Client: One glutamate on a target helix sits among aromatic and positively charged side chains from my nanobody. The target is an XRE family transcriptional regulator from Bacilli, possibly just one domain.

Target sequence: MLRITLAAARVNVGMKQEEAAEALSAILGEKVTRQKVAYYEQHPDDTPIKFANAFSKIYNISRDNIFFNCESTLSYTIKNRREVS

Starting nanobody: QVQLVESGGGLVRTGGSLRLSCAASGSGLSNLWMKWYRQAPGLQREWIATIFSSGRTRYASSVEGRFTGSRENEETVYLYLNNLEPEDTAVYYCEVLDLSEAEYYWGQGTQVTVSS

In silico complex, binder last:
Amino acid sequence: MLRITLAAARVNVGMKQEEAAEALSAILGEKVTRQKVAYYEQHPDDTPIKFANAFSKIYNISRDNIFFNCESTLSYTIKNRREVS
Amino acid sequence: QVQLVESGGGLVRTGGSLRLSCAASGSGLSNLWMKWYRQAPGLQREWIATIFSSGRTRYASSVEGRFTGSRENEETVYLYLNNLEPEDTAVYYCEVLDLSEAEYYWGQGTQVTVSS
Repeated sequence: MLRITLAAARVNVGMKQEEAAEALSAILGEKVTRQKVAYYEQHPDDTPIKFANAFSKIYNISRDNIFFNCESTLSYTIKNRREVS
Repeated sequence: QVQLVESGGGLVRTGGSLRLSCAASGSGLSNLWMKWYRQAPGLQREWIATIFSSGRTRYASSVEGRFTGSRENEETVYLYLNNLEPEDTAVYYCEVLDLSEAEYYWGQGTQVTVSS
């Protein structure tokens, strides 16, 4: 099953991060900032189920086709994870 | 459920203009992002424009300056295609993201053919 990154999924539907945040805010009924979208794009393994489902809806793609899992990210998590706090 | 009706496609000569329309119908809808895509034979579907629920617009670089989107009301948008070139020949699709229902809806598409 082919998987793509969150950023690729967003670009495929023609959204900027600000627009994704706006759509997520509407879907979830809570404020979502562009920074939060950027954070999950950089740290997909930190994405809560609620957000994973919302991303799937606004990007019109199955959650199973978006890379959220750390199967190949043990190296990614150790070497490439960006500090956010 | 939302139903979409696209219209305005046709055959035009190079340099010509068309106006496409997309009308959504169904239950009362107030938070629709209406998007235009096109697909030429043998190519991938290409996003070309978004008309946000506010009426704000954004365009792909391939069409910016030639295509103009506008929102007539909450359910109807237009796409004005100006200075058409043979490369603009495609089926043009209206897609609606209904943010109130978290649903996508698609039209059947309208053919635009630009002859030299």

Consultant: That is Glu19, numbering sequentially along each chain rather than by an antibody scheme. The structures here are modeled, so every effect on binding is a prediction.

The binder's Trp33 and Phe52 rest against Glu19, while Arg56 and Arg58 form salt bridges with it. Binder Lys35 and framework Trp47 meet target Val13 and Gly14, respectively. CDR3 covers the target's Ala23, Ala26, Ile27, Lys57, Ile58 and Asn60.

Client: What does F52S do in CDR2?

Consultant: Predicted affinity is much lower. Phe52 packs against target Glu19, and with serine no reliable complex emerges. Such a small side chain probably leaves the glutamate's carbon stretch uncovered.

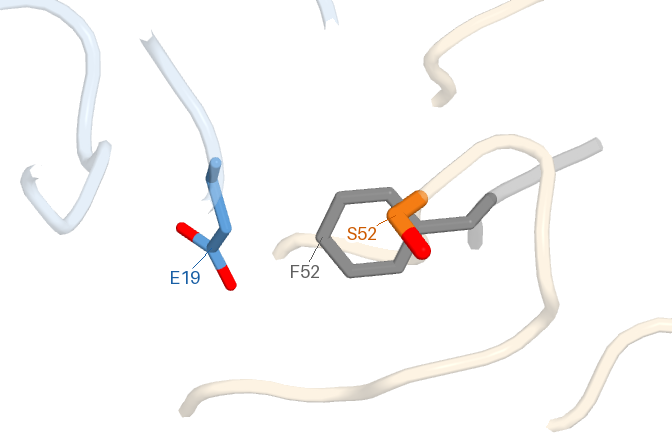
F52S beside target Glu19, with the old side chain gray, the new one orange and target residues blue. The close-ups each come from a single predicted structure, whose polar contacts are dashed; some don't hold up in repeat predictions, and the text doesn't count them.

Client: And Y104N in CDR3?

Consultant: A predicted gain, making this the working design. Tyr104 lies against target Ile58 and Asn60 and hydrogen-bonds to the Ile58 backbone; asparagine bonds to Asn60 instead. Binder Glu103 gains a salt bridge to Lys57, Trp47 reaches Val13 and Trp106 reaches Asn60, although Arg56 loses its bridge to Glu22. The smaller residue may let its neighbors settle closer.

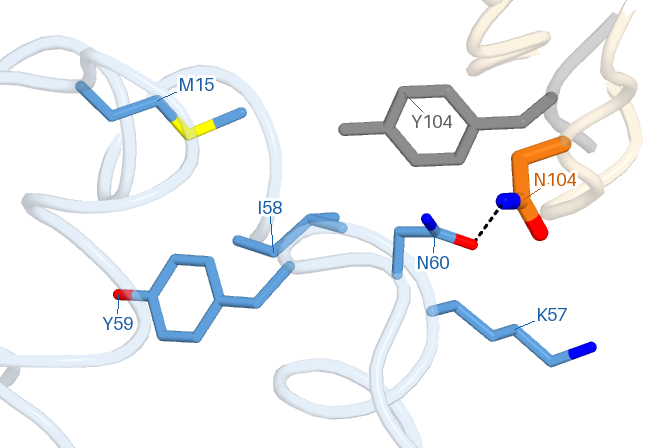
Y104N with target Lys57, Ile58, Tyr59 and Asn60.

Client: What about K35L/R56S?

Consultant: The pair brings a large predicted loss, with no dependable pose. Leucine cannot reproduce the hydrogen bond from Lys35, in CDR1, to the target's Val13 backbone. Serine cannot replace Arg56's salt bridge to Glu19. Either could be responsible.

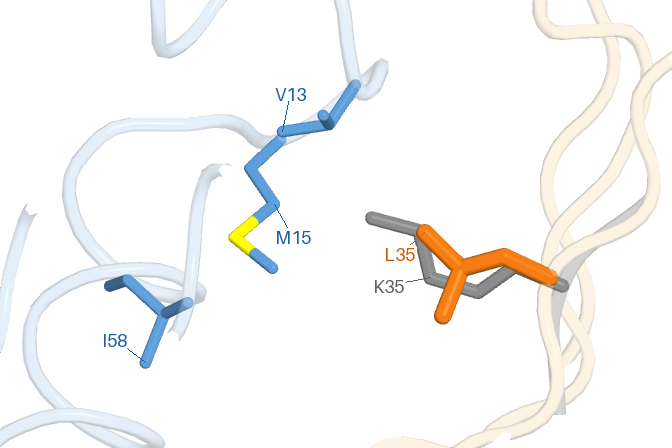
K35L near target Val13, Met15 and Ile58.

Client: How does F52Y/R56K compare?

Consultant: Predicted affinity falls far below the working design's. Both original residues contact target Glu19. Ring and charge are conserved, yet the binder has no convincing placement. The added hydroxyl or lysine's shorter reach might matter, but the contacts don't settle it.

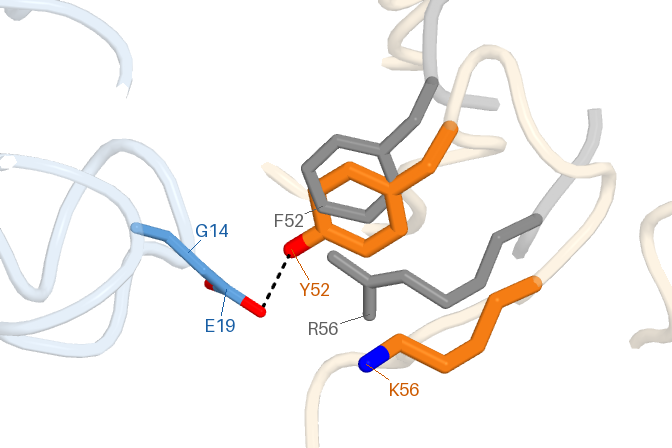
F52Y/R56K with target Gly14 and Glu19.

Client: And W33H in CDR1?

Consultant: Much lower predicted affinity. Trp33 spreads across target Met15, Glu19, Glu22 and Ala23. Histidine's smaller, more polar ring probably cannot cover that surface, and the pose becomes uncertain.

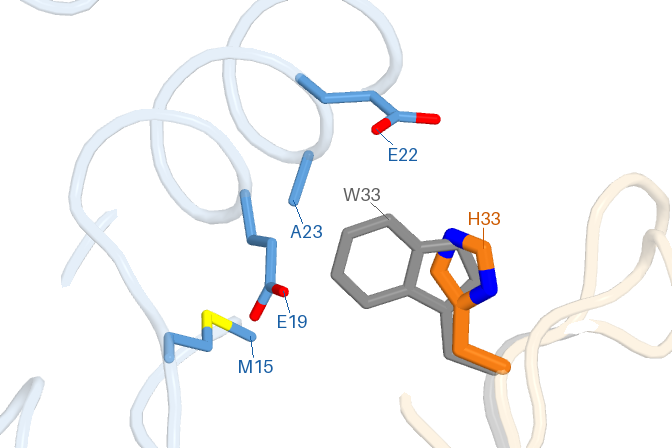
W33H overlaid on the earlier pose, with target Met15, Glu19, Glu22 and Ala23.

Client: What happens with R58L/N104I?

Consultant: A steep predicted loss, without a trustworthy complex. Arg58, in CDR2, bridges to target Glu19 and hydrogen-bonds to the Gly14 backbone, while Asn104 bonds to Asn60. Hydrophobic side chains can make none of these bonds, though the blame cannot be divided.

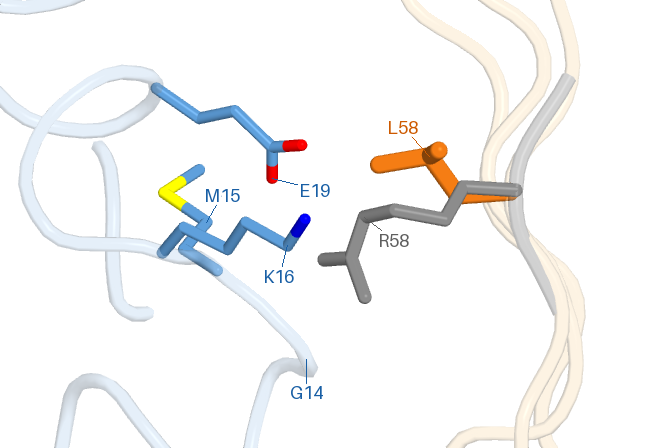
R58L overlaid on the earlier pose, with target Gly14, Met15, Lys16 and Glu19.

Client: And K35R/L99F?

Consultant: Predicted affinity is far lower. Lys35 bonds to the target's Val13 backbone, and Leu99, in CDR3, fits against Ala23, Ala26 and Ile27. Both replacements are bulkier, so crowding at either position could explain why no clear pose remains.

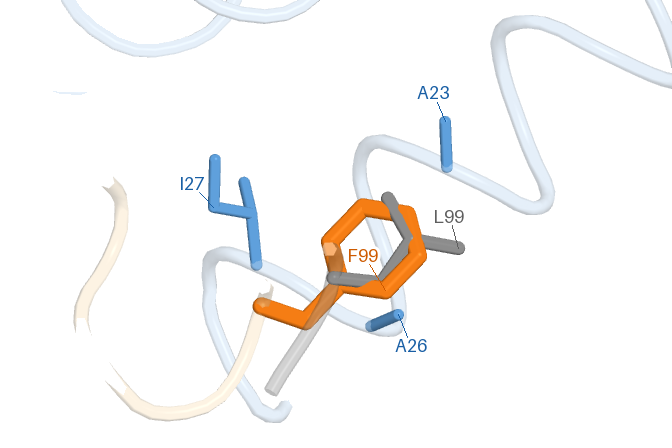
L99F beside target Ala23, Ala26 and Ile27.

Client: How does R58A/A102T fare?

Consultant: It shows a large predicted loss. Alanine gives up Arg58's bonds to target Gly14 and Glu19, while threonine adds a polar branch where Ala102 touches Ile27. The resulting placement is unreliable, and either substitution may contribute.

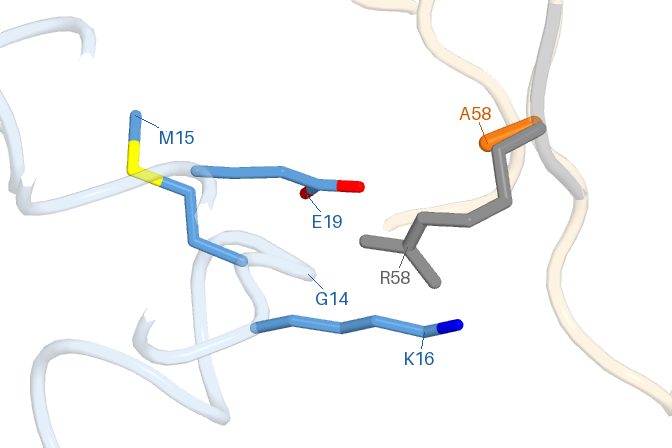
R58A overlaid on the earlier pose, with target Gly14, Met15, Lys16 and Glu19.

Client: What about R58D alone?

Consultant: Predicted affinity is sharply lower, and the binding geometry is unresolved. Arg58 sits close to the target's similarly charged Lys16, which aspartate might suit. However, aspartate is short and would repel Glu19, suggesting that the salt bridge matters more.

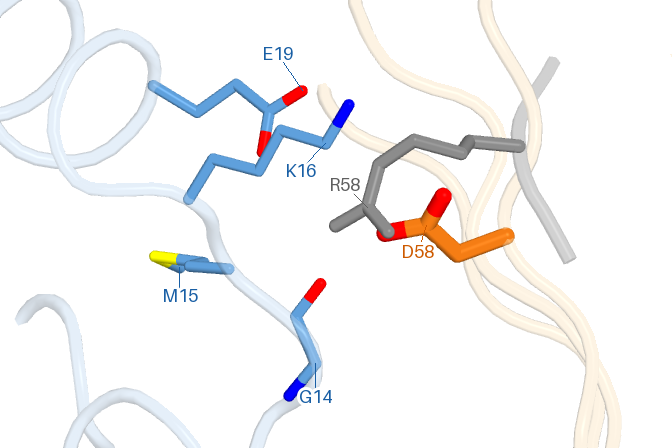
R58D with target Gly14, Met15, Lys16 and Glu19.

Client: And W33K?

Consultant: A heavy predicted loss. Lysine could in principle pair with target Glu19 or Glu22, but no credible complex appears. Like histidine, it lacks the broad face that tryptophan lays across those residues, Met15 and Ala23.

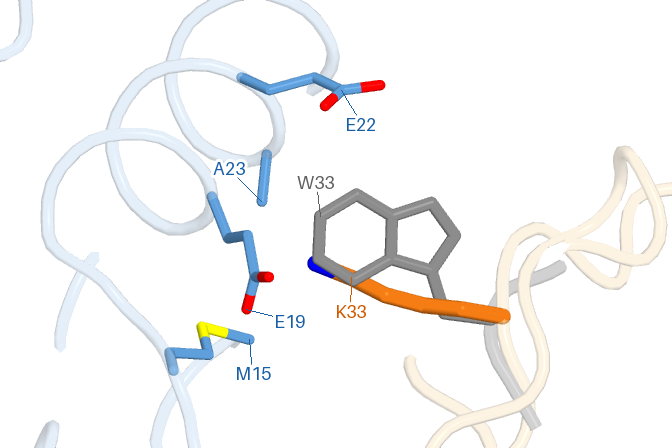
W33K overlaid on the earlier pose, with target Met15, Glu19, Glu22 and Ala23.

Client: What does L97F do in CDR3?

Consultant: The mutant has much lower predicted affinity and no settled pose. Leu97 rests on target Ile58. Phenylalanine is also hydrophobic, so its size or rigid shape is the likely problem.

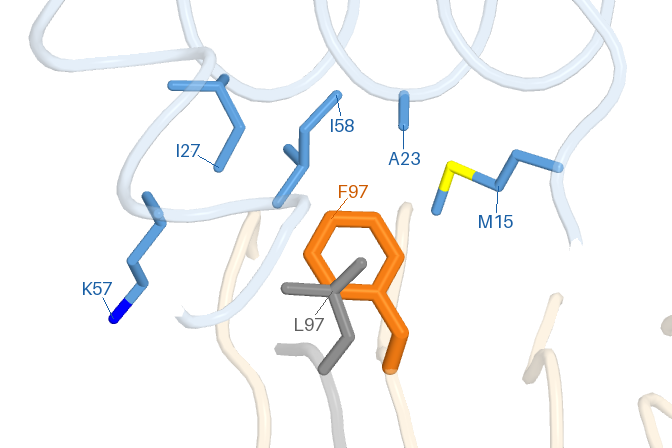
L97F among target Met15, Ala23, Ile27, Lys57 and Ile58.

Client: And L99K?

Consultant: The predicted loss is large. Lysine brings a charge to the nonpolar patch of target Ala23, Ala26 and Ile27 that leucine covers. Burying it there is probably costly, and the complex becomes doubtful.

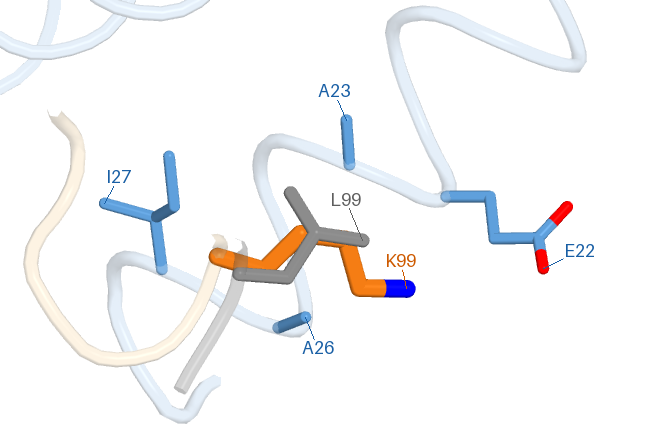
L99K overlaid on the earlier pose, with target Glu22, Ala23, Ala26 and Ile27.

Client: What about S30T/S54D, in CDR1 and CDR2?

Consultant: Predicted affinity is higher, and both substitutions join Y104N in the working design. Neither position touches the target consistently, before or after. Binder Arg56 switches its salt bridge from Glu19 to Glu22, but the contacts don't really explain the gain.

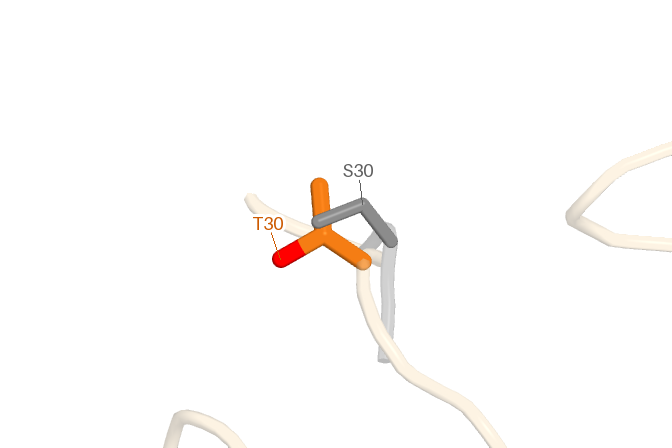
S30T, with no target residue close enough to draw.

Client: And L97I/L99F?

Consultant: Together they give a major predicted loss. Isoleucine moves the branch point of the side chain facing target Ile58, while phenylalanine enlarges the one facing Ala23, Ala26 and Ile27. No firm pose results, perhaps because hydrophobicity needs the matching shape.

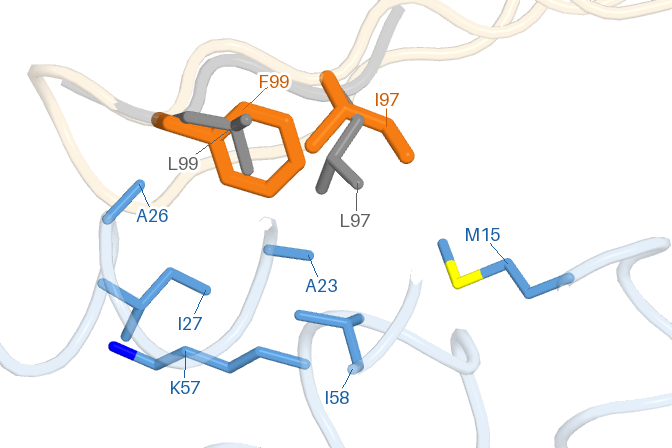
L97I/L99F with target Met15, Ala23, Ala26, Ile27, Lys57 and Ile58.

Client: How about R58Y?

Consultant: Predicted affinity is far lower, with the placement uncertain. Tyrosine might hydrogen-bond, as Arg58 does to target Gly14, but cannot form the salt bridge to Glu19. Missing positive charge is what it shares with leucine, alanine and aspartate here.

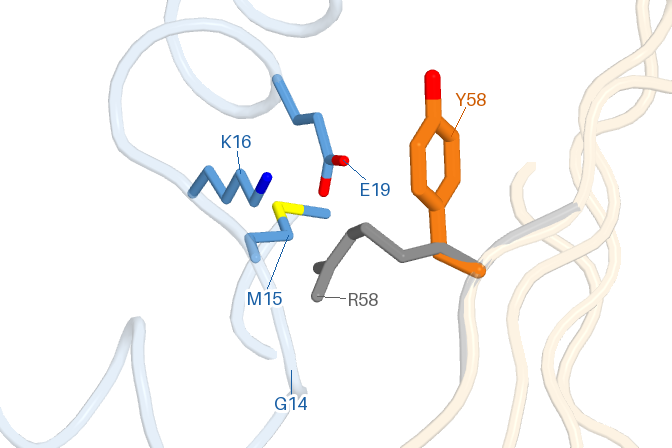
R58Y overlaid on the earlier pose, with target Gly14, Met15, Lys16 and Glu19.

Client: What does W33H do now that the working design includes S30T/S54D?

Consultant: Again, a large predicted loss and no reliable pose. Trp33 still covers target Met15, Glu19, Glu22 and Ala23, and the changed background apparently doesn't compensate for a smaller ring.

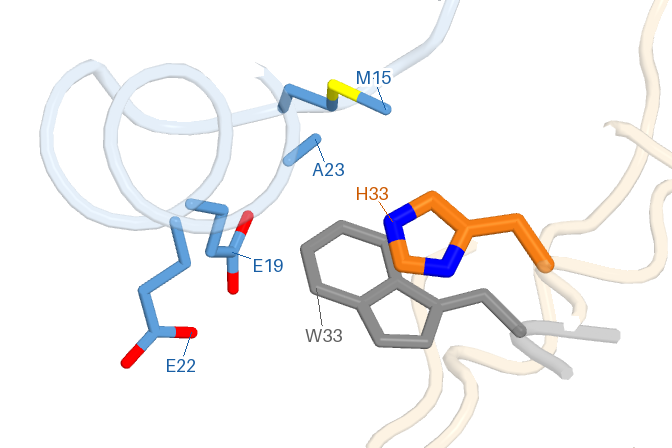
W33H beside target Met15, Glu19, Glu22 and Ala23.

Client: And R58K/E95H?

Consultant: A predicted gain, so both enter the working design. Lys58 keeps the bond to the target's Gly14 backbone and the bridge to Glu19. It also packs against Glu19 and no longer lies near Lys16, which may ease repulsion. In CDR3, His95 only grazes target Asn60, as Glu95 does. Binder Asn104 now rests against Asn60 and hydrogen-bonds to the Lys57 backbone instead. Neither substitution can take sole credit.

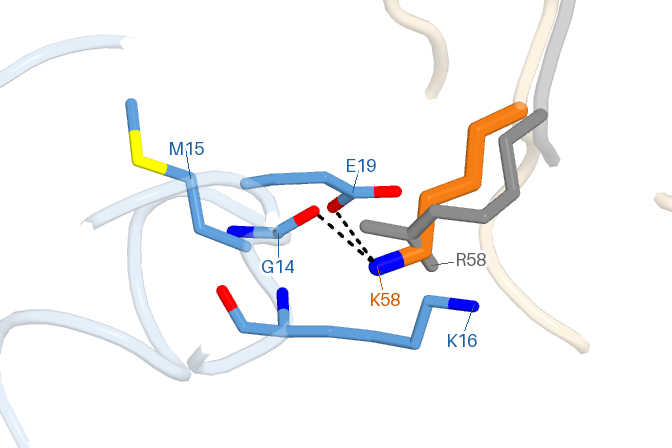
R58K with target Gly14, Met15, Lys16 and Glu19.

Client: What about L99K/E103L?

Consultant: Predicted affinity is much lower, with no convincing complex. Lysine again faces the target's nonpolar Ala23, Ala26 and Ile27, and leucine cannot keep Glu103's salt bridge to Lys57. L99K alone already brings a large predicted loss, so the cost of E103L is unclear.

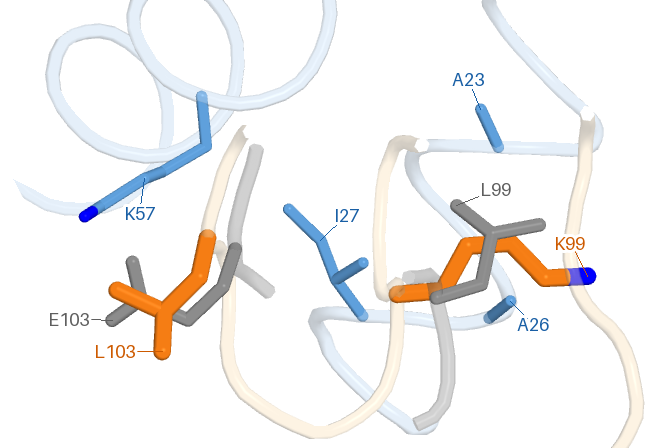
L99K/E103L overlaid on the earlier pose, with target Ala23, Ala26, Ile27 and Lys57.

Client: Which design comes out best overall?

Consultant: The one carrying S30T/S54D/R58K/E95H/Y104N. Its predicted affinity is far higher than the starting nanobody's, and its interface is modeled with confidence.

Final sequence: QVQLVESGGGLVRTGGSLRLSCAASGSGLTNLWMKWYRQAPGLQREWIATIFSDGRTKYASSVEGRFTGSRENEETVYLYLNNLEPEDTAVYYCHVLDLSEAENYWGQGTQVTVSS

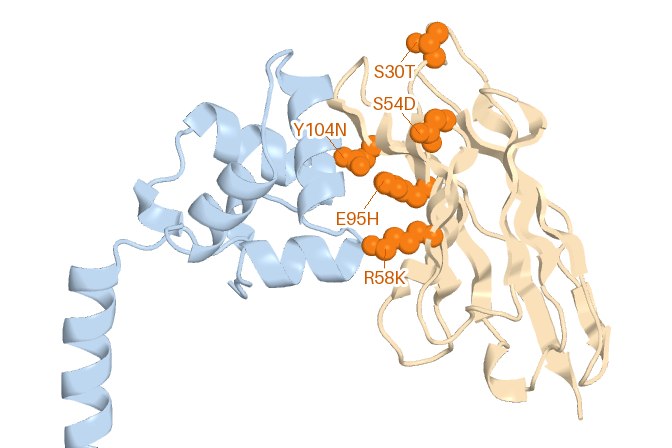
The final complex, with the target pale blue, the binder pale orange and side chains that differ from the start as orange spheres.

Client: So what does this target want from a binder?

Consultant: Around its Glu19, the predictions favor broad aromatic cover from binder Trp33 and Phe52, plus a long, positive side chain at 58 that also reaches the Gly14 backbone. Binder Lys35 bonds to the Val13 backbone and Arg56 pairs with Glu22, though neither is varied alone.

For the target's nonpolar Ala23, Ala26, Ile27 and Ile58, they favor leucines at binder positions 97 and 99, with Ala102 alongside. Near target Lys57 and Asn60, they prefer a small, polar asparagine to tyrosine at 104, with Glu103 supplying a salt bridge.

They argue against shrinking the aromatics at 33 and 52, removing the positive charge at 58, enlarging 97 to a ring, or putting a charge at 99.